# Reshaping a nanobody against a bacterial sliding clamp protein

The target was a bacterial protein containing the central domain of the DNA polymerase III beta sliding clamp. The binding site lay along one of its helices, charged at one end and hydrophobic at the other, and spread onto neighboring loops. The binder was a nanobody of 123 residues. All structures and effects on binding were computed, not measured, and may be mistaken.

Target sequence: MYEIKKAESGEKDFGKALFVCKAILADSIRPFTRVVHVEHIKSGSRLVCTDGHRLHVAEIALKIESGDYEPVVTKGSIILRGPVDGAAFPNWKRIVPQTATEKGIVSLGGSDLGKNEHTCEKMSLAFFSIMGKTGEPVNLRFLDDLPKQDLKVFVQEKRHRALLFRPAGEDEGIYAVIMPIAA

Starting nanobody: QVQLVESGGGLVQAGGSLRLSCAASGRTSSVSAMGWFRQAPGKERESVAAIALKSGERHYADSVKGRFTISRDNSKNTVYLQMNSLKPEDTAVYYCAAFEFSPSRGRITYVYWGQGTQVTVSS

Computed backbone of the complex, before any changes:
């Protein structure tokens, strides 16, 4: 069992882990959508979650044994219970586009997205910008779960048109992949 | 639930101007933004401009910044696209879109589309 605590001023690990956990589909019958997949890496740990439609990835400093974990998200911490067996987490690296064309930057600022009419407008304009830069419609719930900052947006060429989102500024080892809404 | 009617398209010479209109009707209360997309033959649909209906915040594609202006008249539920300094590459069908995003509906957005209006810019 591991605990990722929110520090007094906010720890980077907690914010990254929270972002990853937003891709969980807790009420699904598919076990892989209910876990955090952890890979040990030199700099700490890589956390991965997917619901089959989007994928969130982050690298954190805390060293966690590789495996699949059941998360408990609270305001002050994220508890990873496990490792557990039988999640059958997919080969997520094959889902991440190896080659993708950068289409521009989308601004997802504001801490209160989706809470009021002003935030609804900002999400609608973010959707507009993404669809305009990529040609691909995305689920706005998935956009709302992205980091609230400027993001570079990339489009996988040809087949699946997967969208890749990375921070526009400093590379903090976080990114997301979103499958567009089928036409 | 939301119907969009575009008008103002047509044929214009390069360097000219056109003004597109899009009137929204029906259940417009949850529409948070409206905008314009365009699609040229053999190309993917791309964004042109959008405006938030309450704040008035505007976004533009890089290719039209400084030439196109989006505006709104909330009393008529209408948005306008003023297109100046038109170029042949602006030739496309222009589609009005309305974006519905409601916190009470689980943050799901629906996009309503107009039928499109042709803009042709001759050289």

In the starting model, the nanobody's CDR2 loop met the charged target residues E117, E121 and K122. Its CDR3 loop and framework covered the target's hydrophobic F127, F128, M131 and L140. Numbering runs sequentially along each chain and follows no antibody scheme.

## 1. F101W

The CDR3 mutation F101W was predicted to be harmless, but no help either. Phenylalanine had rested against target G114, C120, M123 and L140, whereas the larger tryptophan kept only C120. The lost contacts did not show up in the outcome, and the starting design stayed.

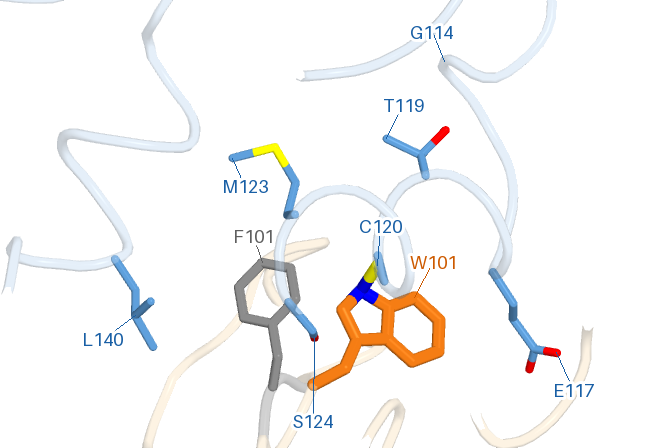
F101W near target G114, C120, M123 and L140, with the old side chain in gray, the new one in orange and target residues in blue. In every panel, a dashed line is a polar contact in that particular model; the description keeps to bonds found in a majority of the models.

## 2. F101V

With F101V, computed binding stayed about level. Valine, like tryptophan, touched only target C120. That such different sizes were tolerated suggested a loose fit at this position. The mutation was not kept.

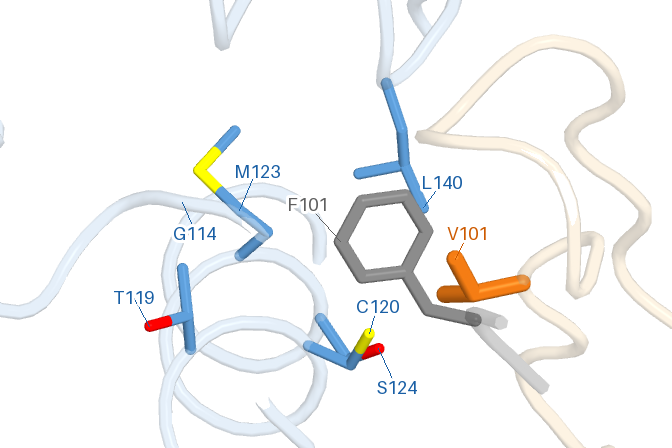
F101V beside target C120, M123 and L140.

## 3. S32F, S55L and T109R

Together, S32F, S55L and T109R were predicted to impair binding. Binder S32 had hydrogen-bonded to target S124, binder S55 had done so to target E121, and binder T109 had leaned on target L140. The mutant could not be placed reliably, so its contacts were unknown. Losing the serine hydroxyls may have mattered, but no single mutation could be blamed, and all were dropped.

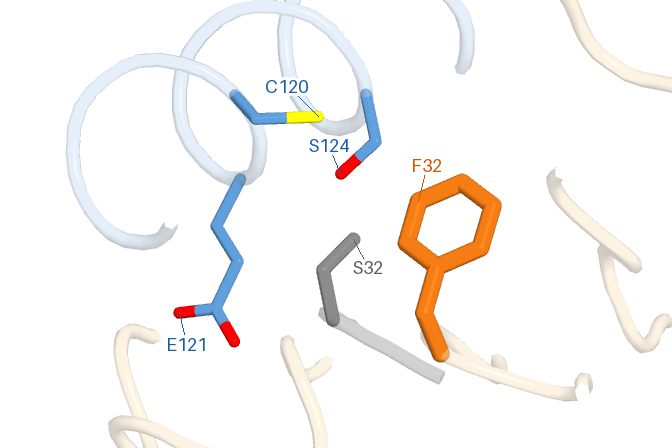
S32F with target C120, E121 and S124.

## 4. S32Y

S32Y, in CDR1, was expected neither to help nor to hurt. Tyrosine gave up the hydrogen bond to target S124, stayed against C120 and E121, and reached E117. The extra surface may have offset the lost bond. The starting design remained the best design so far.

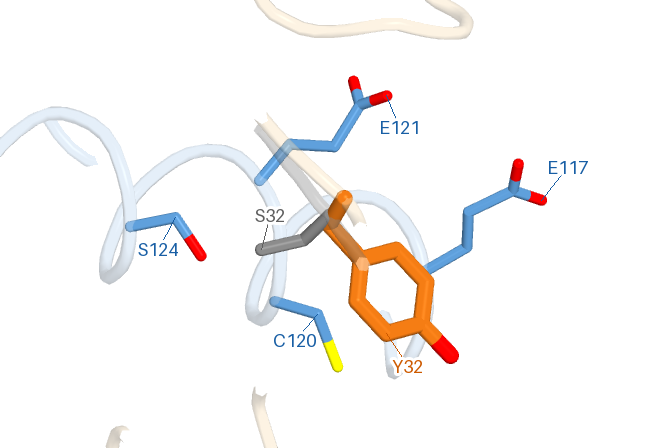
S32Y alongside target E117, C120, E121 and S124.

## 5. A52L

Computed binding went down sharply with A52L, which was discarded. This CDR2 alanine had sat against target E121, the glutamate held by hydrogen bonds from binder residues 53 to 55. No trustworthy arrangement emerged for the mutant, but leucine plausibly needed more room than the loop had against the helix.

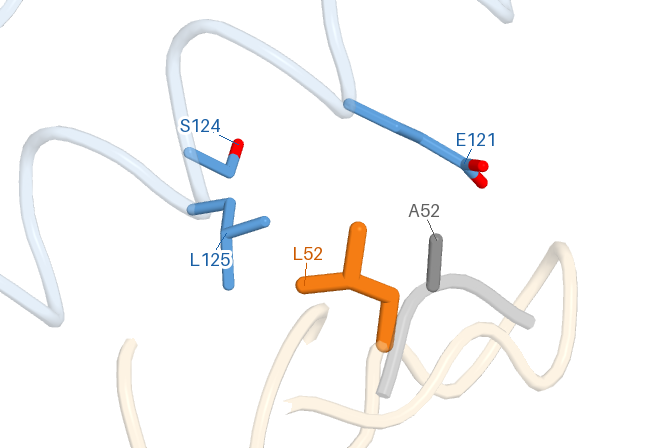
A52L facing target E121, S124 and L125.

## 6. F99L

The modelled interaction got much stronger with F99L. In CDR3, leucine retained the ring's contacts with target S124, F127 and F128 and added L140. Elsewhere, binder A33 met target F128, while binder T109 reached target I181 and hydrogen-bonded to the backbone of L140. Binder S32 drew away from target C120 and E121, and binder L53 lost its backbone bond to E121.

A smaller, more flexible hydrophobic side chain may have let the surrounding residues settle onto the nonpolar patch. This mutant became the best design so far.

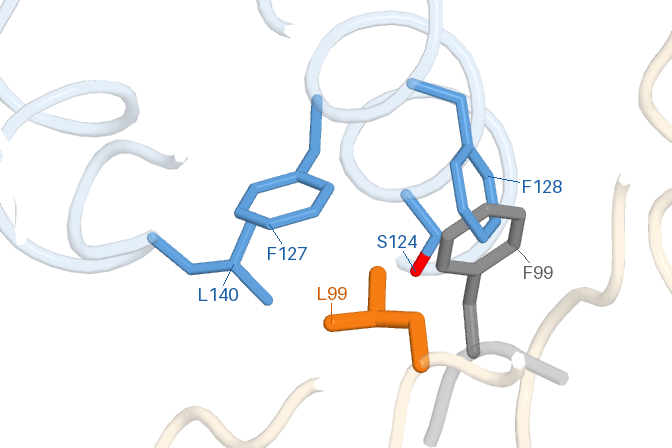
F99L among target S124, F127, F128 and L140.

## 7. A52G

Added to the F99L design, A52G was predicted to be very harmful. The alanine's methyl group had nestled against target E121 and L125, and without it the nanobody had no dependable placement. Glycine probably removed useful packing and loosened CDR2, so alanine stayed.

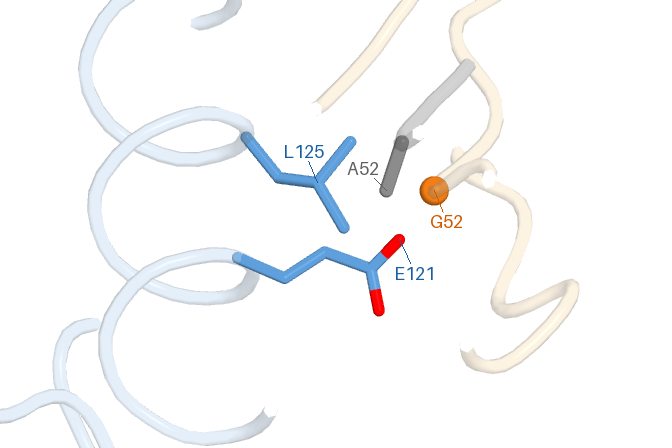
A52G next to target E121 and L125.

## 8. L53Q, L99G and F101L

The combination of L53Q, L99G and F101L was expected to hurt badly. Binder L53 had only grazed target E121, but binder L99 had lain against target S124, F127, F128 and L140, and binder F101 against target L113, C120 and L140. Removing the side chain at 99 was a plausible cause, though it was not tested alone and the mutant's position was too uncertain to read. None of the mutations was kept.

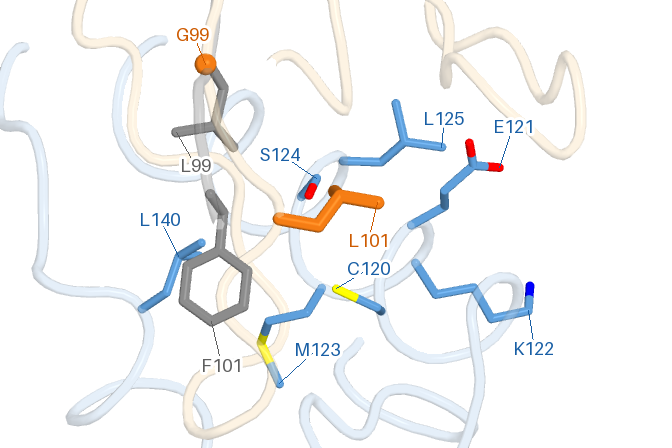
F101L and L99G laid onto the earlier design's pose, near target C120, S124 and L140.

## 9. K54R, R107F and T109Q

K54R, R107F and T109Q were jointly predicted to improve binding. In CDR2, arginine preserved the lysine's salt bridge to target E117 and backbone hydrogen bond to E121, and it also lay against E121. In CDR3, F107 took over the contact with target R141, removing a positive charge from beside another. Binder Q109 gave up target F127 and I181 but touched N139 and hydrogen-bonded to the backbone of V138 as well as L140, a job suited to glutamine's long reach and amide tip.

Any of these could have contributed. All three were carried forward in the new best design so far.

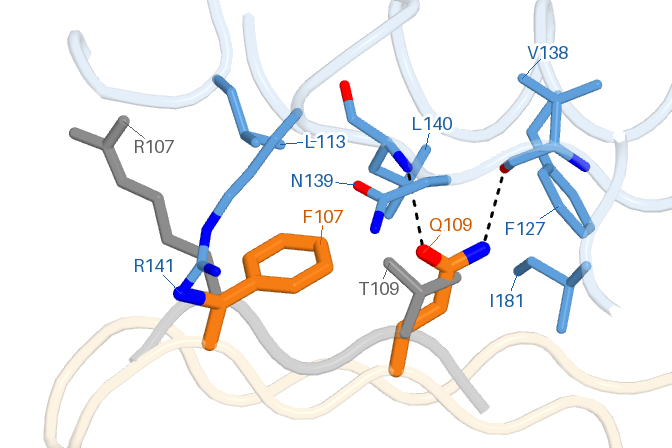
T109Q and R107F with target V138, N139, L140 and R141.

## 10. A52P

A52P made the modelled interaction much weaker and was set aside. Proline still touched target E121 and L125, but binder E57 lost its salt bridge to target K122, and binder A97 left target F128. A new salt bridge from binder E44 to target K103 and a contact from binder V111 to target M131 did not compensate. Proline's rigid ring may have shifted how the nanobody sat.

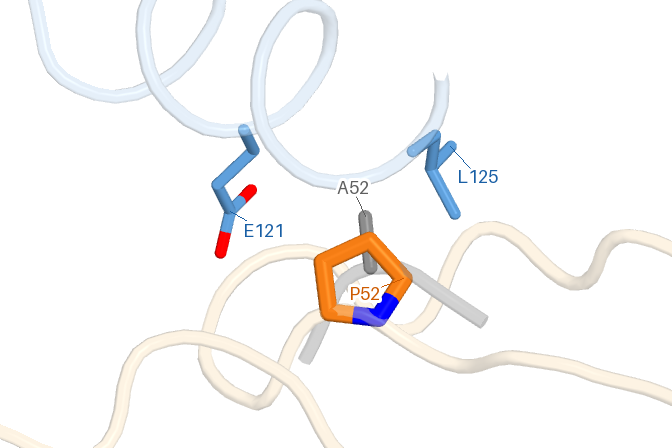
A52P opposite target E121 and L125.

## 11. A33L, F107L and V111I

With A33L, F107L and V111I, computed binding fell steeply. Yet each new side chain kept its old partner and found more: binder L33 added target S124 and L125, binder L107 added target L113, and binder I111 added target M131.

Despite further gains nearby, binder A52 and H59 lost target L125, and binder A97 lost target F128. Added bulk may have propped the nanobody off the helix, though the mutations' separate effects were unknown. The set was dropped.

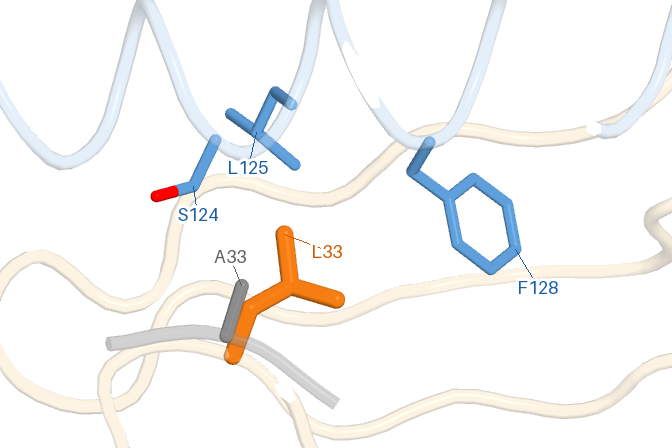
A33L beside target S124, L125 and F128.

## 12. A52V

A52V was predicted to impair binding severely. Valine maintained the contacts with target E121 and L125, but binder R54 and S55 lost their backbone hydrogen bonds to E121, and binder H59 parted from L125. Even this modest increase in size seemed to push CDR2 off the glutamate. Alanine was again retained.

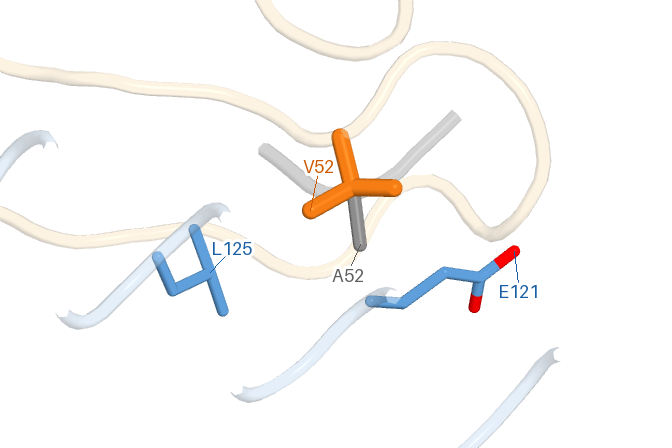
A52V near target E121 and L125.

## 13. L53I, S55D and Q109R

The mutant carrying L53I, S55D and Q109R had a far weaker modelled interaction and was rejected. Binder I53, like leucine, only brushed target E121. Binder D55 kept its backbone bond to E121 and gained a hydrogen bond to target H118, but it put a negative charge beside E121, where serine had offered a hydroxyl. Binder R109 made no lasting contact, forfeiting the bonds to the backbone of target V138 and L140. Both the repulsion and the lost bonds were plausible causes.

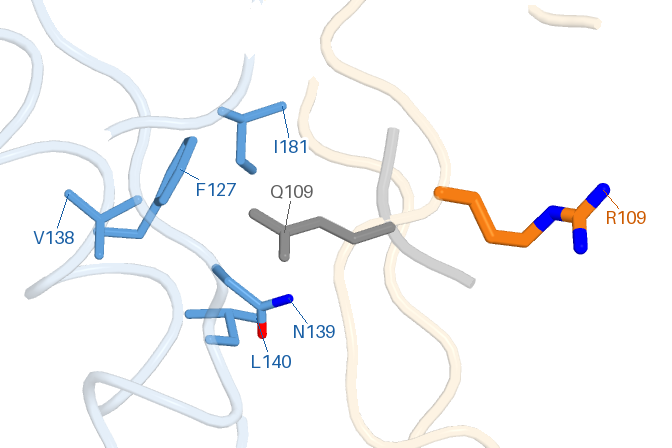
Q109R with target V138, N139 and L140.

## 14. F101G

F101G was expected to hurt. The ring had covered target L113, C120 and L140, while glycine scarcely reached the latter two. Binder H59 moved from target L125 to S129, and binder P103 met target N116. Removing the side chain probably left hydrophobic surface uncovered, and the mutation was not kept.

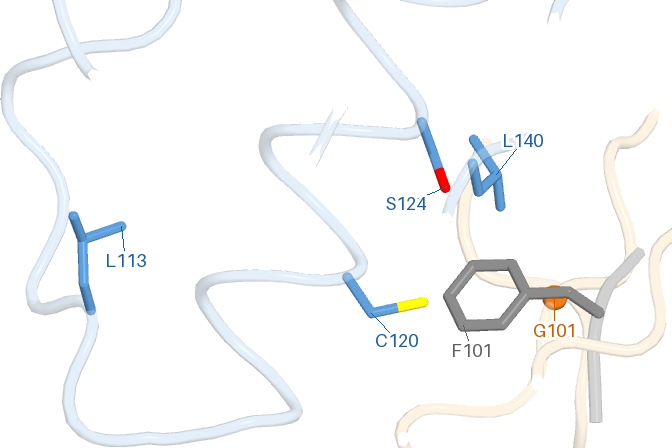
F101G near target L113, C120 and L140.

## 15. F101I

Computed binding went up with F101I. Isoleucine held on to target L113 and L140 and released C120, while binder F107 shifted from target R141 to G114. The branched side chain may have fitted the two leucines better than a flat ring did. The shorter valine had reached neither, although it was tried in the starting design. This mutation was kept.

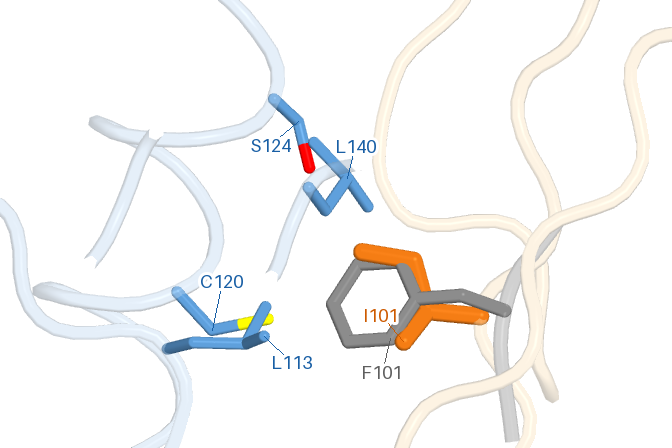
F101I amid target L113, C120, S124 and L140.

## What this target wants from a binder

The best design overall carried K54R, F99L, F101I, R107F and T109Q. It was predicted to bind far better than the starting nanobody, and its interface was modelled with confidence.

Final nanobody: QVQLVESGGGLVQAGGSLRLSCAASGRTSSVSAMGWFRQAPGKERESVAAIALRSGERHYADSVKGRFTISRDNSKNTVYLQMNSLKPEDTAVYYCAALEISPSRGFIQYVYWGQGTQVTVSS

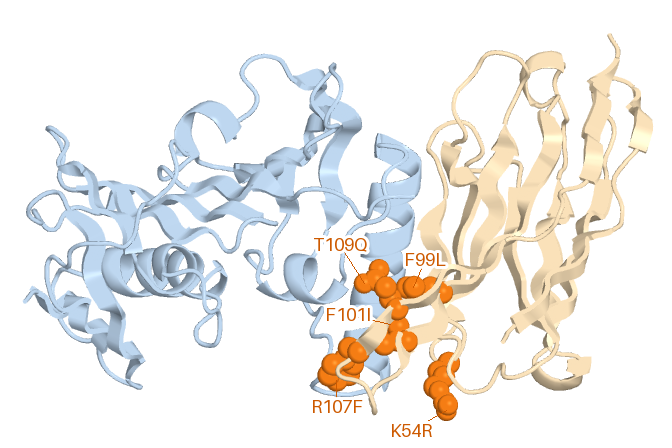
The whole final complex, with the target in pale blue, the binder in pale orange and the side chains that differ from the start as orange spheres.

At the charged end of the helix, the predictions favored a CDR2 wrapped closely around target E121, with backbone hydrogen bonds from binder residues 53 to 55 and a serine at 55. A positive side chain at binder 54 paired with target E117, and binder E57 with target K122. Binder position 52 strongly preferred alanine over glycine, proline, valine and leucine.

On the hydrophobic surface, the predictions favored medium-sized aliphatic side chains: leucine at binder 99 against target F127 and F128, and isoleucine at binder 101 against target L113 and L140. Binder F37, V111 and W113 helped cover target F127, F128 and M131. At the edge, binder Q109 bonded to the target's backbone, though its predicted benefit was seen only together with R54 and F107.

The predictions argued against glycine at binder 101. With less certainty, because these changes came in combinations, they also disfavored glycine at 99, extra bulk at 33, leucine or aspartate at 55, and arginine at 109.